# Antibody variants against a single-stranded DNA-binding protein

The target was a Caligidae protein, or possibly one domain of it, annotated as single-stranded DNA-binding protein, mitochondrial-like (Acyrthosiphon pisum).

Target sequence: MLPIATTTALGRSLLRNTTNWIKNGSCCYSDFSEEKKQNYERCLNEVTLLGRVGVHPQLRGSDERPCVTFSLATDQNFKNSSTNKFTTYTDWHNIAVFKEGLRQSVYEGIEKGQRALVKGRIRYSTIEDKSGVTRNMVSIIADQVISFK

Starting Fv, numbered sequentially along each chain: VH: DVQLQESGPSLVKPSQTLSLTCSVTGDSVALNGWSWIRKFPGNRLEYMGYVSSSGETEYNPSLKSRISITRDTSKNQYYLDLNSVTTEDTATYYCANRPLSYWGQGTLVTVSA VL: DIVLTQSPATLSVTPGNSVSLSCRASQSVIVALHWYQQKSHESPRLLIKFAKTLNSGIPSRFSGSGSGTDFTLSINSVETEDFGMYFCQQSDTRNKTFGGGTKLEIK

Predicted structure:
């Protein structure tokens, strides 16, 4: 009977301020291998975002696993009932595109300030900076990107 | 069918500003990014910069102090201004879309006294 | 700036033969390397984008390969219309750069 198959998490995540991450040059995330006497369970991991592109798409990753990254901003408005004033909260999402055809079309066609629809899945990863500090990253791995002009 | 056409003077005197127009048909200047490229005598190509769909610009650092790329979306045109030219700015100037997949026919600009 | 070095500077070929043109980058551009053809009195024509993707309308005798720093444009069975200049161009950095070109001429 074969023991548990485990895989090391391989994760590079993308941030709006990616100076440290750019110099590492990776968009990889961990893979898992499985074997054997295992129950298989299907999961659903879907995200749909509509917002504005915050940075120009950039090519990252390795020669073997290239990806294109950009940021997407989504706003939420909340009314403070006591002051009757609106507060706008902006969330920034890290978008990573690995699929070859989509990667090329995003790199060629997406520009800062465009309104875009992104469909994909959430990926959590960890990254170690130059000083050895471990940080968590959240990225959206895009399967679709549609820009509105 | 995207078409780009450069227009402007073919002769400019040193120290003047080189000004070119790119007229675009088949696509919207307002909705896409647009570039300028030049080819020197001797077949050396140089990317000069671009203007994005939001109107932001990005320039070749070697030209940053002298170059301006602007647009007029109502005329579906974008423009190149290159200040303080010298004879070394003699080249064929091309307009193109941002990924450089559609190019104008090019216009030769000679800088001489 | 990323320097792109093309070799050879000139390549003489008899129509019907196959050729390969080299482009070497001073640092990795991953797959952001594109190939252009320019014939006399014409504007550049995009042939290959992202190292290996054939642009629309380009004959299948053209192909591209490579990644990182070493890239190749191949022309299978050169036709008389293929003679002219060939340039590589990188888009990995904001300051896009071109190679010095390879002249493909009739032998």
């Amino acid at each position: 009977m074969l023991p548990i198959a485990t895989t090391t998490a391989l994760g590079r995540s993308l941030l709006r301020n990616t100076t440290n991450w750019i110099k590492n040059g990776s968009c990889c995330y961990s893979d898992f291998s499985e074997e054997k006497k295992q129950n298989y369970e299907r999961c659903l991991n879907e995200v749909t975002l509509l917002g504005r592109v915050g940075v120009h798409p950039q090519l990252r990753g390795s020669d073997e696993r290239p990806c294109v990254t950009f940021s997407l901003a989504t706003d939420q408005n909340f009314k403070n009932s006591s002051t009757n004033k609106f507060t706008t909260y902006t969330d920034w999402h890290n978008i990573a595109v690995f699929k070859e055809g989509l990667r090329q079309s995003v790199y060629e066609g997406i520009e800062k300030g465009q309104r875009a629809l992104v469909k994909g899945r959430i990926r959590y990863s960890t990254i170690e900076d130059k000083s050895g500090v471990t940080r968590n990253m959240v990225s959206i791995i895009a399967d679709q990107v549609i820009s509105f002009k | 069918d995207v078409q780009l056409q450069e227009s402007g003077p073919s002769l400019v005197k040193p120290s003047q500003t080189l000004s070119l127009t790119c007229s675009v048909t088949g696509d919207s200047v307002a909705l896409n990014g647009w570039s300028w490229i030049r080819k020197f005598p001797g077949n050396r190509l140089e990317y000069m910069g671009y203007v994005s769909s939001s109107g932001e610009t990005e320039y070749n650092p070697s030209l940053k102090s002298r170059i301006s790329i602007t647009r007029d979306t109502s005329k579906n045109q974008y423009y190149l201004d290159l200040n303080s030219v010298t004879t070394e700015d003699t080249a064929t100037y091309y307009c193109a879309n941002r990924p450089l997949s559609y190019w104008g026919q090019g216009t030769l600009v000679t800088v001489s006294a | 700036d990323i320097v792109l070095t093309q070799s050879p500077a000139t390549l003489s070929v008899t129509p019907g033969n196959s050729v390969s043109l080299s482009c070497r980058a001073s640092q990795s551009v991953i797959v952001a390397l594109h190939w252009y053809q320019q014939k006399s009195h014409e504007s550049p024509r995009l042939l290959i984008k992202f190292a290996k993707t054939l642009n629309s309308g380009i004959p299948s005798r053209f192909s591209g390969s490579g990644s990182g720093t070493d890239f190749t444009l191949s022309i299978n069975s050169v036709e008389t219309e293929d003679f002219g200049m060939y340039f590589c161009q990188q888009s990995d950095t904001r300051n896009k750069t071109f190679g010095g070109g390879t002249k493909l001429e009739i032998k």

All structures and effects described here came from comparing computed interfaces, and none was measured.

## The light-chain loops and the edges of the site

The first design carried VL I30Y, in CDR-L1, where isoleucine had packed against target L59, R60 and P66. Computed binding fell sharply. The variant could not be placed reliably on the target, so its contacts were unknown. A compact aliphatic group probably suited this patch better than a long aromatic ring with a polar tip.

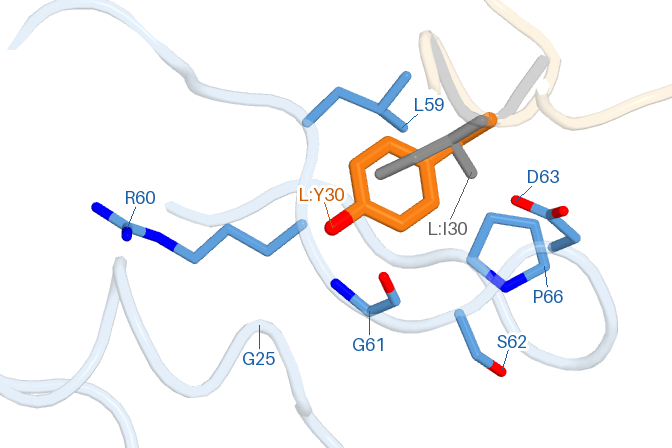
VL I30Y is overlaid on the template's pose near target L59, R60 and P66, with the old side chain gray, the new one orange and target residues blue. Dashes in these pictures mark polar contacts in a single prediction; only those that persist from model to model count as bonds in the text.

The next design combined VH L31E with VL S28Y and K49I. VH L31 had rested on target K149, VL S28 had hydrogen-bonded to target D63, and VL K49 had formed a salt bridge with target E108. Together the mutations sent computed binding far down, and no dependable pose emerged. Giving up two polar contacts may have outweighed any attraction between the new glutamate and K149, but the effects could not be separated.

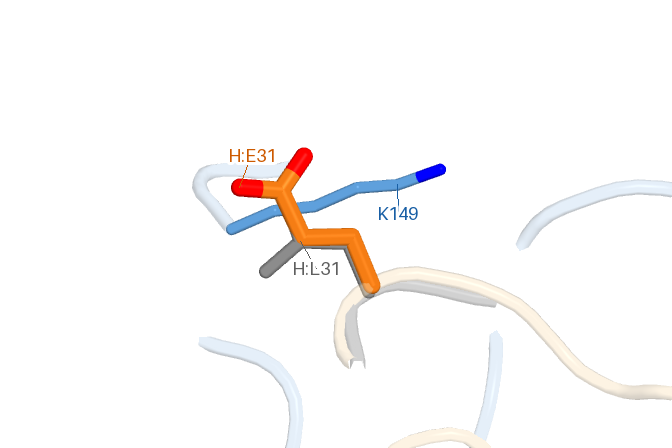
VH L31E is overlaid on the template's pose beside target K149.

VL F50Y added a hydroxyl to a CDR-L2 ring that lay against Q104, Y107 and E108 of a target helix. Computed binding went down. The tyrosine kept that packing and hydrogen-bonded to E108, while VL D92 gained a backbone hydrogen bond to Y107. However, the VL K49 salt bridge disappeared, as did the VH G33 backbone bond to target E111 and the packing of VH R98 on target H56. An added hydrogen bond may not repay the cost of taking polar groups out of water.

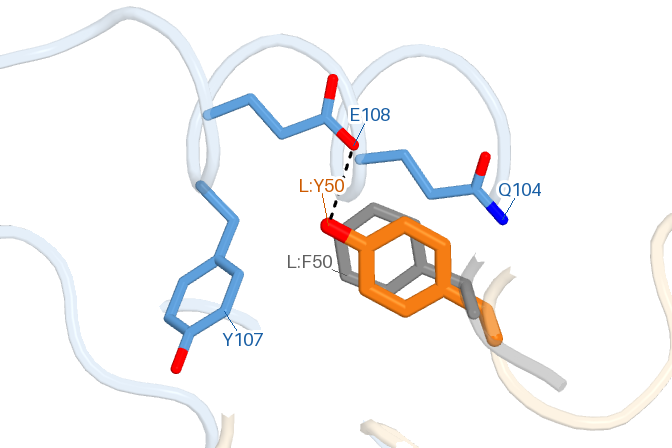
VL F50Y is shown with target Q104, Y107 and E108.

Another design joined VL F50M to VH L31Y and G33N in CDR-H1. The original residues had touched the helix, K149 and E111, respectively. The result was a large drop in computed binding, with the pose left uncertain. Methionine lacks a flat ring, and asparagine needs more room than glycine, but neither could be singled out.

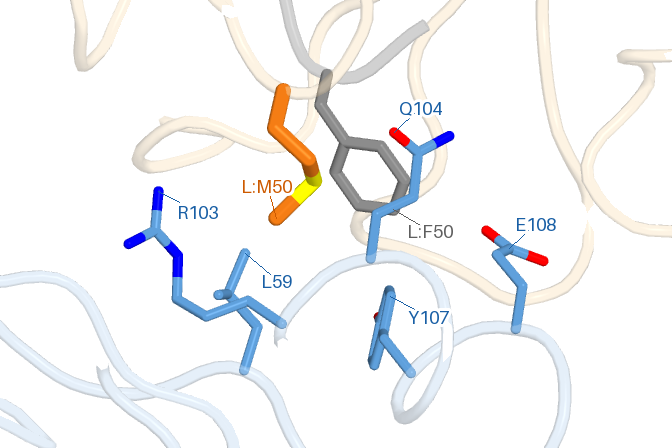
VL F50M is shown among target L59, R103, Q104, Y107 and E108.

VL V31F, A32F and T53L were then made together. V31 had packed on target P66, A32 had grazed target L59, and T53 had hydrogen-bonded to target Q104. Computed binding dropped steeply, and the complex had no trustworthy arrangement. Two adjacent phenylalanines may have crowded CDR-L1, and leucine could not supply the threonine's hydroxyl.

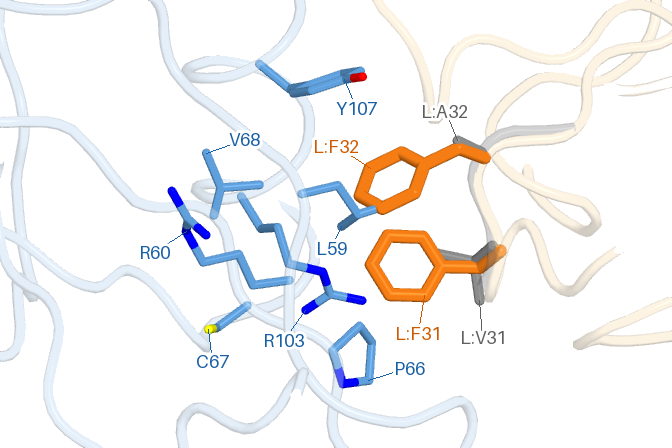
VL V31F and A32F are overlaid on the template's pose near target L59, R60, P66 and Y107.

## The heavy-chain loops and their neighbors

VH N32R and S53N were combined with VL R94S. N32 had hydrogen-bonded to target K149, S53 had made backbone and side-chain hydrogen bonds with target E111, and R94 had no stable partner. This design lay far below the template in computed binding and yielded no reliable pose. Arginine near K149 could have been repelled, or asparagine could have disturbed the bonds to E111.

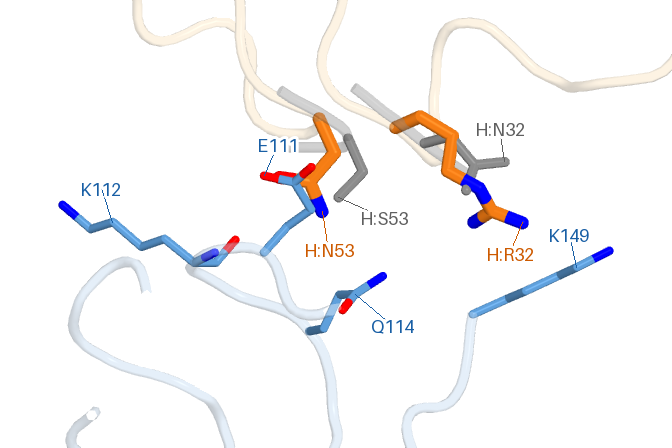
VH S53N and N32R are shown with target E111, K112, Q114 and K149.

In CDR-H3, VH P99A replaced a proline that packed on target E108. Computed binding went up, and this design became the template. Alanine still touched E108. Elsewhere the changes matched those of VL F50Y: the D92 bond appeared, and the same G33, R98 and K49 contacts vanished. Because the outcomes were opposite, these shifts alone explained neither. Removing the proline ring may have let the loop settle more comfortably.

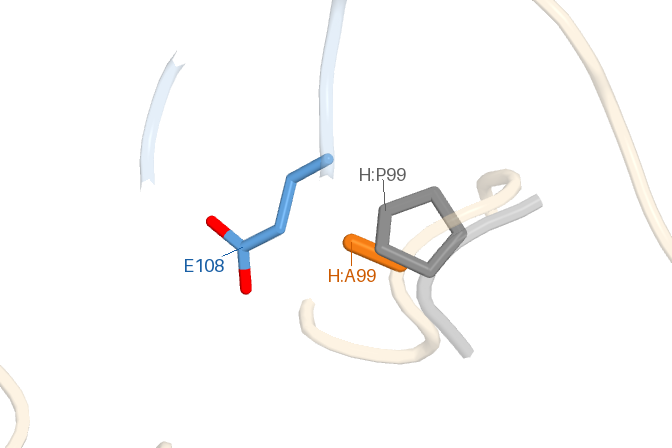
VH P99A is shown beside target E108.

The following design introduced VH Y50F with VL S91K and R94I. In the new template, Y50 only brushed target E111, S91 made a backbone hydrogen bond to target Y107, and R94 packed on target H56. Computed binding declined greatly. F50 now packed on H56 and K91 retained the backbone bond, but I94 had no lasting contact. VH A99 lost E108 and VL D92 lost its bond to Y107, although other contacts formed, including the VL K49 salt bridge. Fitting a long, charged lysine beside Y107 was one possible cost.

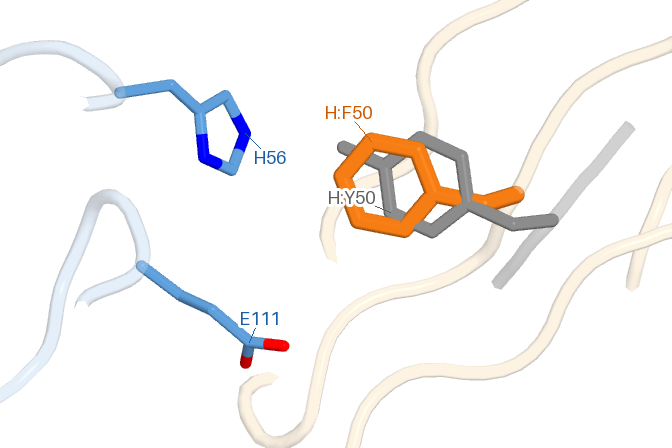
VH Y50F is shown with target H56 and E111.

## Around target L59, Y107 and E111

VL A32V enlarged a CDR-L1 residue that made only slight contact with target L59. This single mutation drove computed binding far down and left the pose unresolved. Together with the earlier design containing A32F, it suggested that there was little spare room here, even for two more carbons.

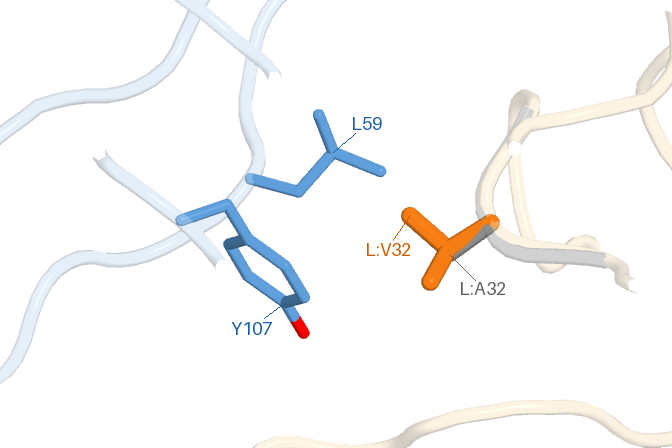
VL A32V is shown near target L59 and Y107.

VL A32G came next, alongside VL V29I and VH N32H. Both VL residues had lightly touched target L59, while VH N32 no longer had a steady contact. Again computed binding went down by a wide margin. G32 still grazed L59, I29 grazed target D63, and H32 grazed target E111. VH S53 lost its hydrogen bonds to E111 and target Q114, while new backbone bonds formed with E111, K112 and Q114. That rearrangement, or a looser CDR-L1 with glycine, might have been responsible.

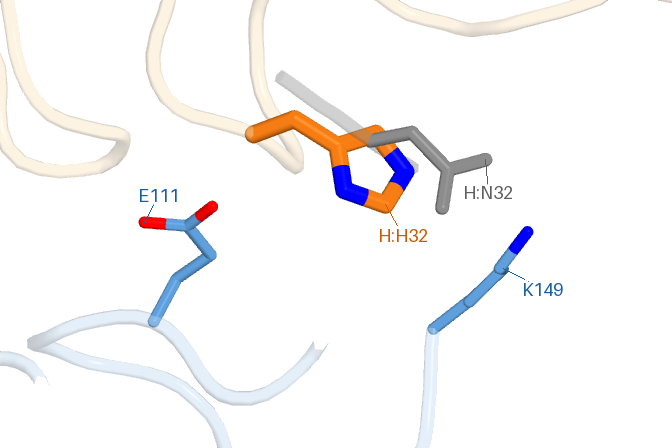
VH N32H is shown with target E111 and K149.

VH L31S and R98K were combined with VL V29L. L31 had packed on target K149, and V29 had skimmed target L59. R98 had reached widely across the target, forming a salt bridge with E111, packing on E108, and hydrogen-bonding to H56 and the backbone of Y107, E108 and I110. Computed binding rose, so all three mutations entered the template.

K98 kept the salt bridge and the I110 bond and packed on E111. S31 still met K149, and L29 brushed D63. VH E56 gained a salt bridge with target K112 and VL I30 reached target G61 and S62, while the S53 bond to Q114 and the D92 bond to Y107 were lost. Arginine's wider network was evidently dispensable in this combination, though no one mutation could be credited.

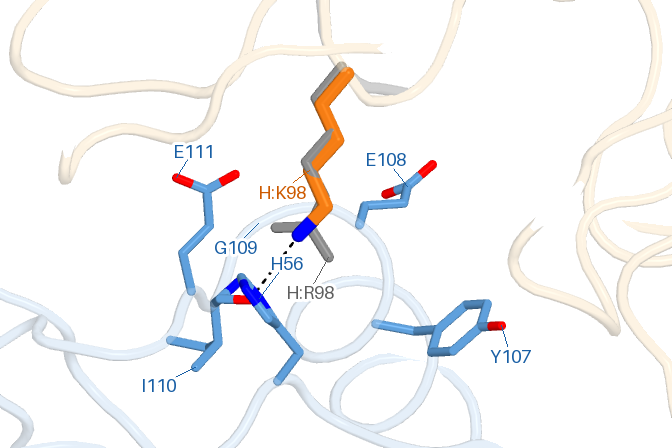
VH R98K is shown with target H56, Y107, E108, I110 and E111.

In CDR-L3, VL D92Y replaced an aspartate that was barely in contact with target L59 and Y107. Up went computed binding, and the tyrosine was carried forward. It packed on L59 and made a backbone hydrogen bond to Y107. VL G68 gained a backbone bond to target D63, while the recent E56 and I30 contacts disappeared. An aromatic ring probably suited the nonpolar L59 better than a carboxylate did.

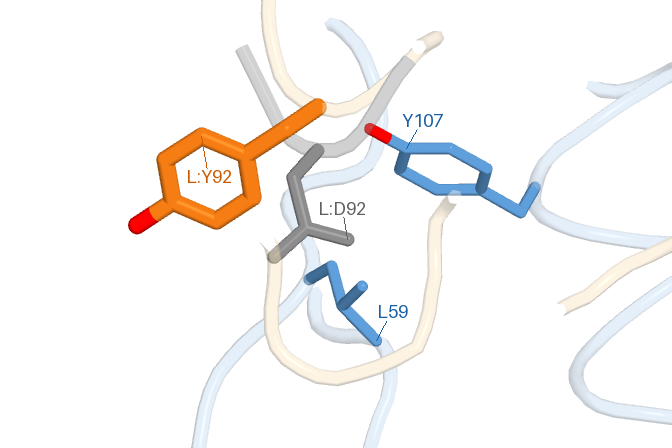
VL D92Y is shown with target L59 and Y107.

## The periphery of CDR-L1 and CDR-L2

VL L29M changed a residue that, in this template, just reached target L59. Computed binding held about level, and leucine was retained. Methionine made the same marginal contact, suggesting that the exchange mattered little to the interface.

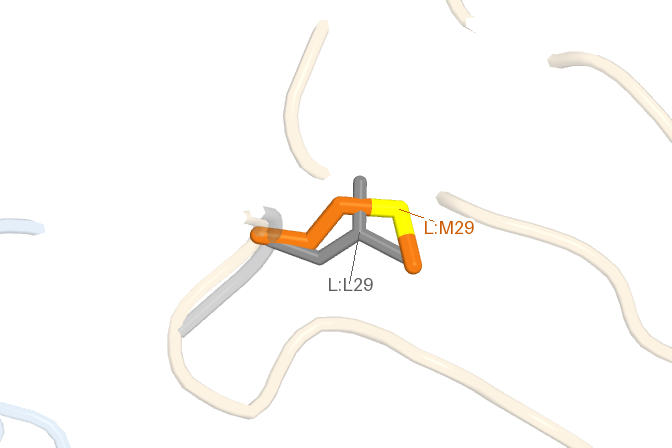
VL L29M is shown with no target residue close enough to be drawn.

VL K52R altered a lysine that had initially formed a salt bridge with target E100 but now scarcely touched it. There was no appreciable change in computed binding, and the template stayed as it was. Arginine found no steady partner, so the early salt bridge was probably not essential.

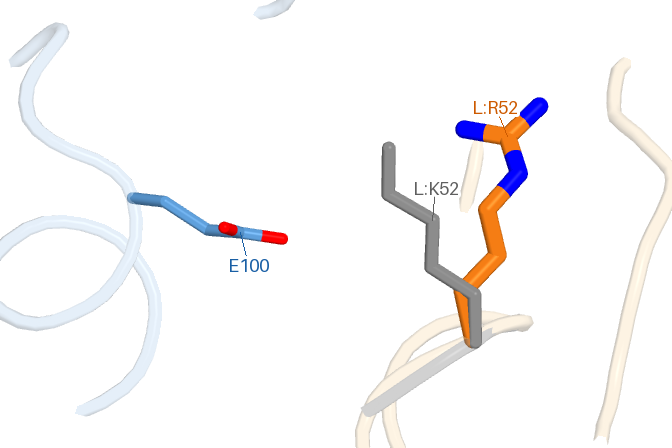
VL K52R is shown with target E100.

## What the target wanted from a binder

The best design carried VH L31S, R98K and P99A with VL V29L and D92Y. Its computed binding was far above that of the start, and its interface was predicted with confidence.

Best design: VH: DVQLQESGPSLVKPSQTLSLTCSVTGDSVASNGWSWIRKFPGNRLEYMGYVSSSGETEYNPSLKSRISITRDTSKNQYYLDLNSVTTEDTATYYCANKALSYWGQGTLVTVSA VL: DIVLTQSPATLSVTPGNSVSLSCRASQSLIVALHWYQQKSHESPRLLIKFAKTLNSGIPSRFSGSGSGTDFTLSINSVETEDFGMYFCQQSYTRNKTFGGGTKLEIK

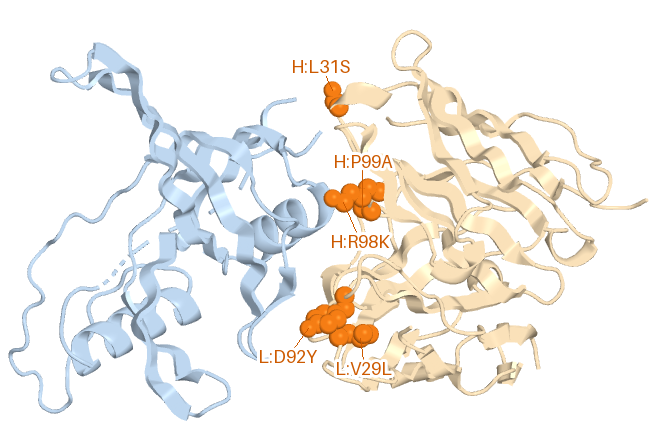
The final complex is shown with the target pale blue, the binder pale orange and the side chains that differ from the start as orange spheres.

The predictions favored nonpolar cover for target L59, R60 and P66, supplied by aliphatic VL I30 and V31 and aromatic VL Y92. Along the target helix, they favored phenylalanine at VL 50 and alanine at VH 99. Hydrogen bonds ran from VL T53 to Q104 and from the backbones of VL S91 and Y92 to Y107.

Target E111 was met by a positive side chain at VH 98 and a small hydroxyl at VH 53. At the margins, VL S67 and G68 bonded to D63, VL R94 rested on H56, and VH S31 touched K149, although these were not tested singly.

The clearest things to avoid were tyrosine at VL 30 or 50 and valine at VL 32, each of which lowered computed binding alone. Added bulk was favored at VL 92, where a charged residue with little contact gave way to a ring that packed on the target.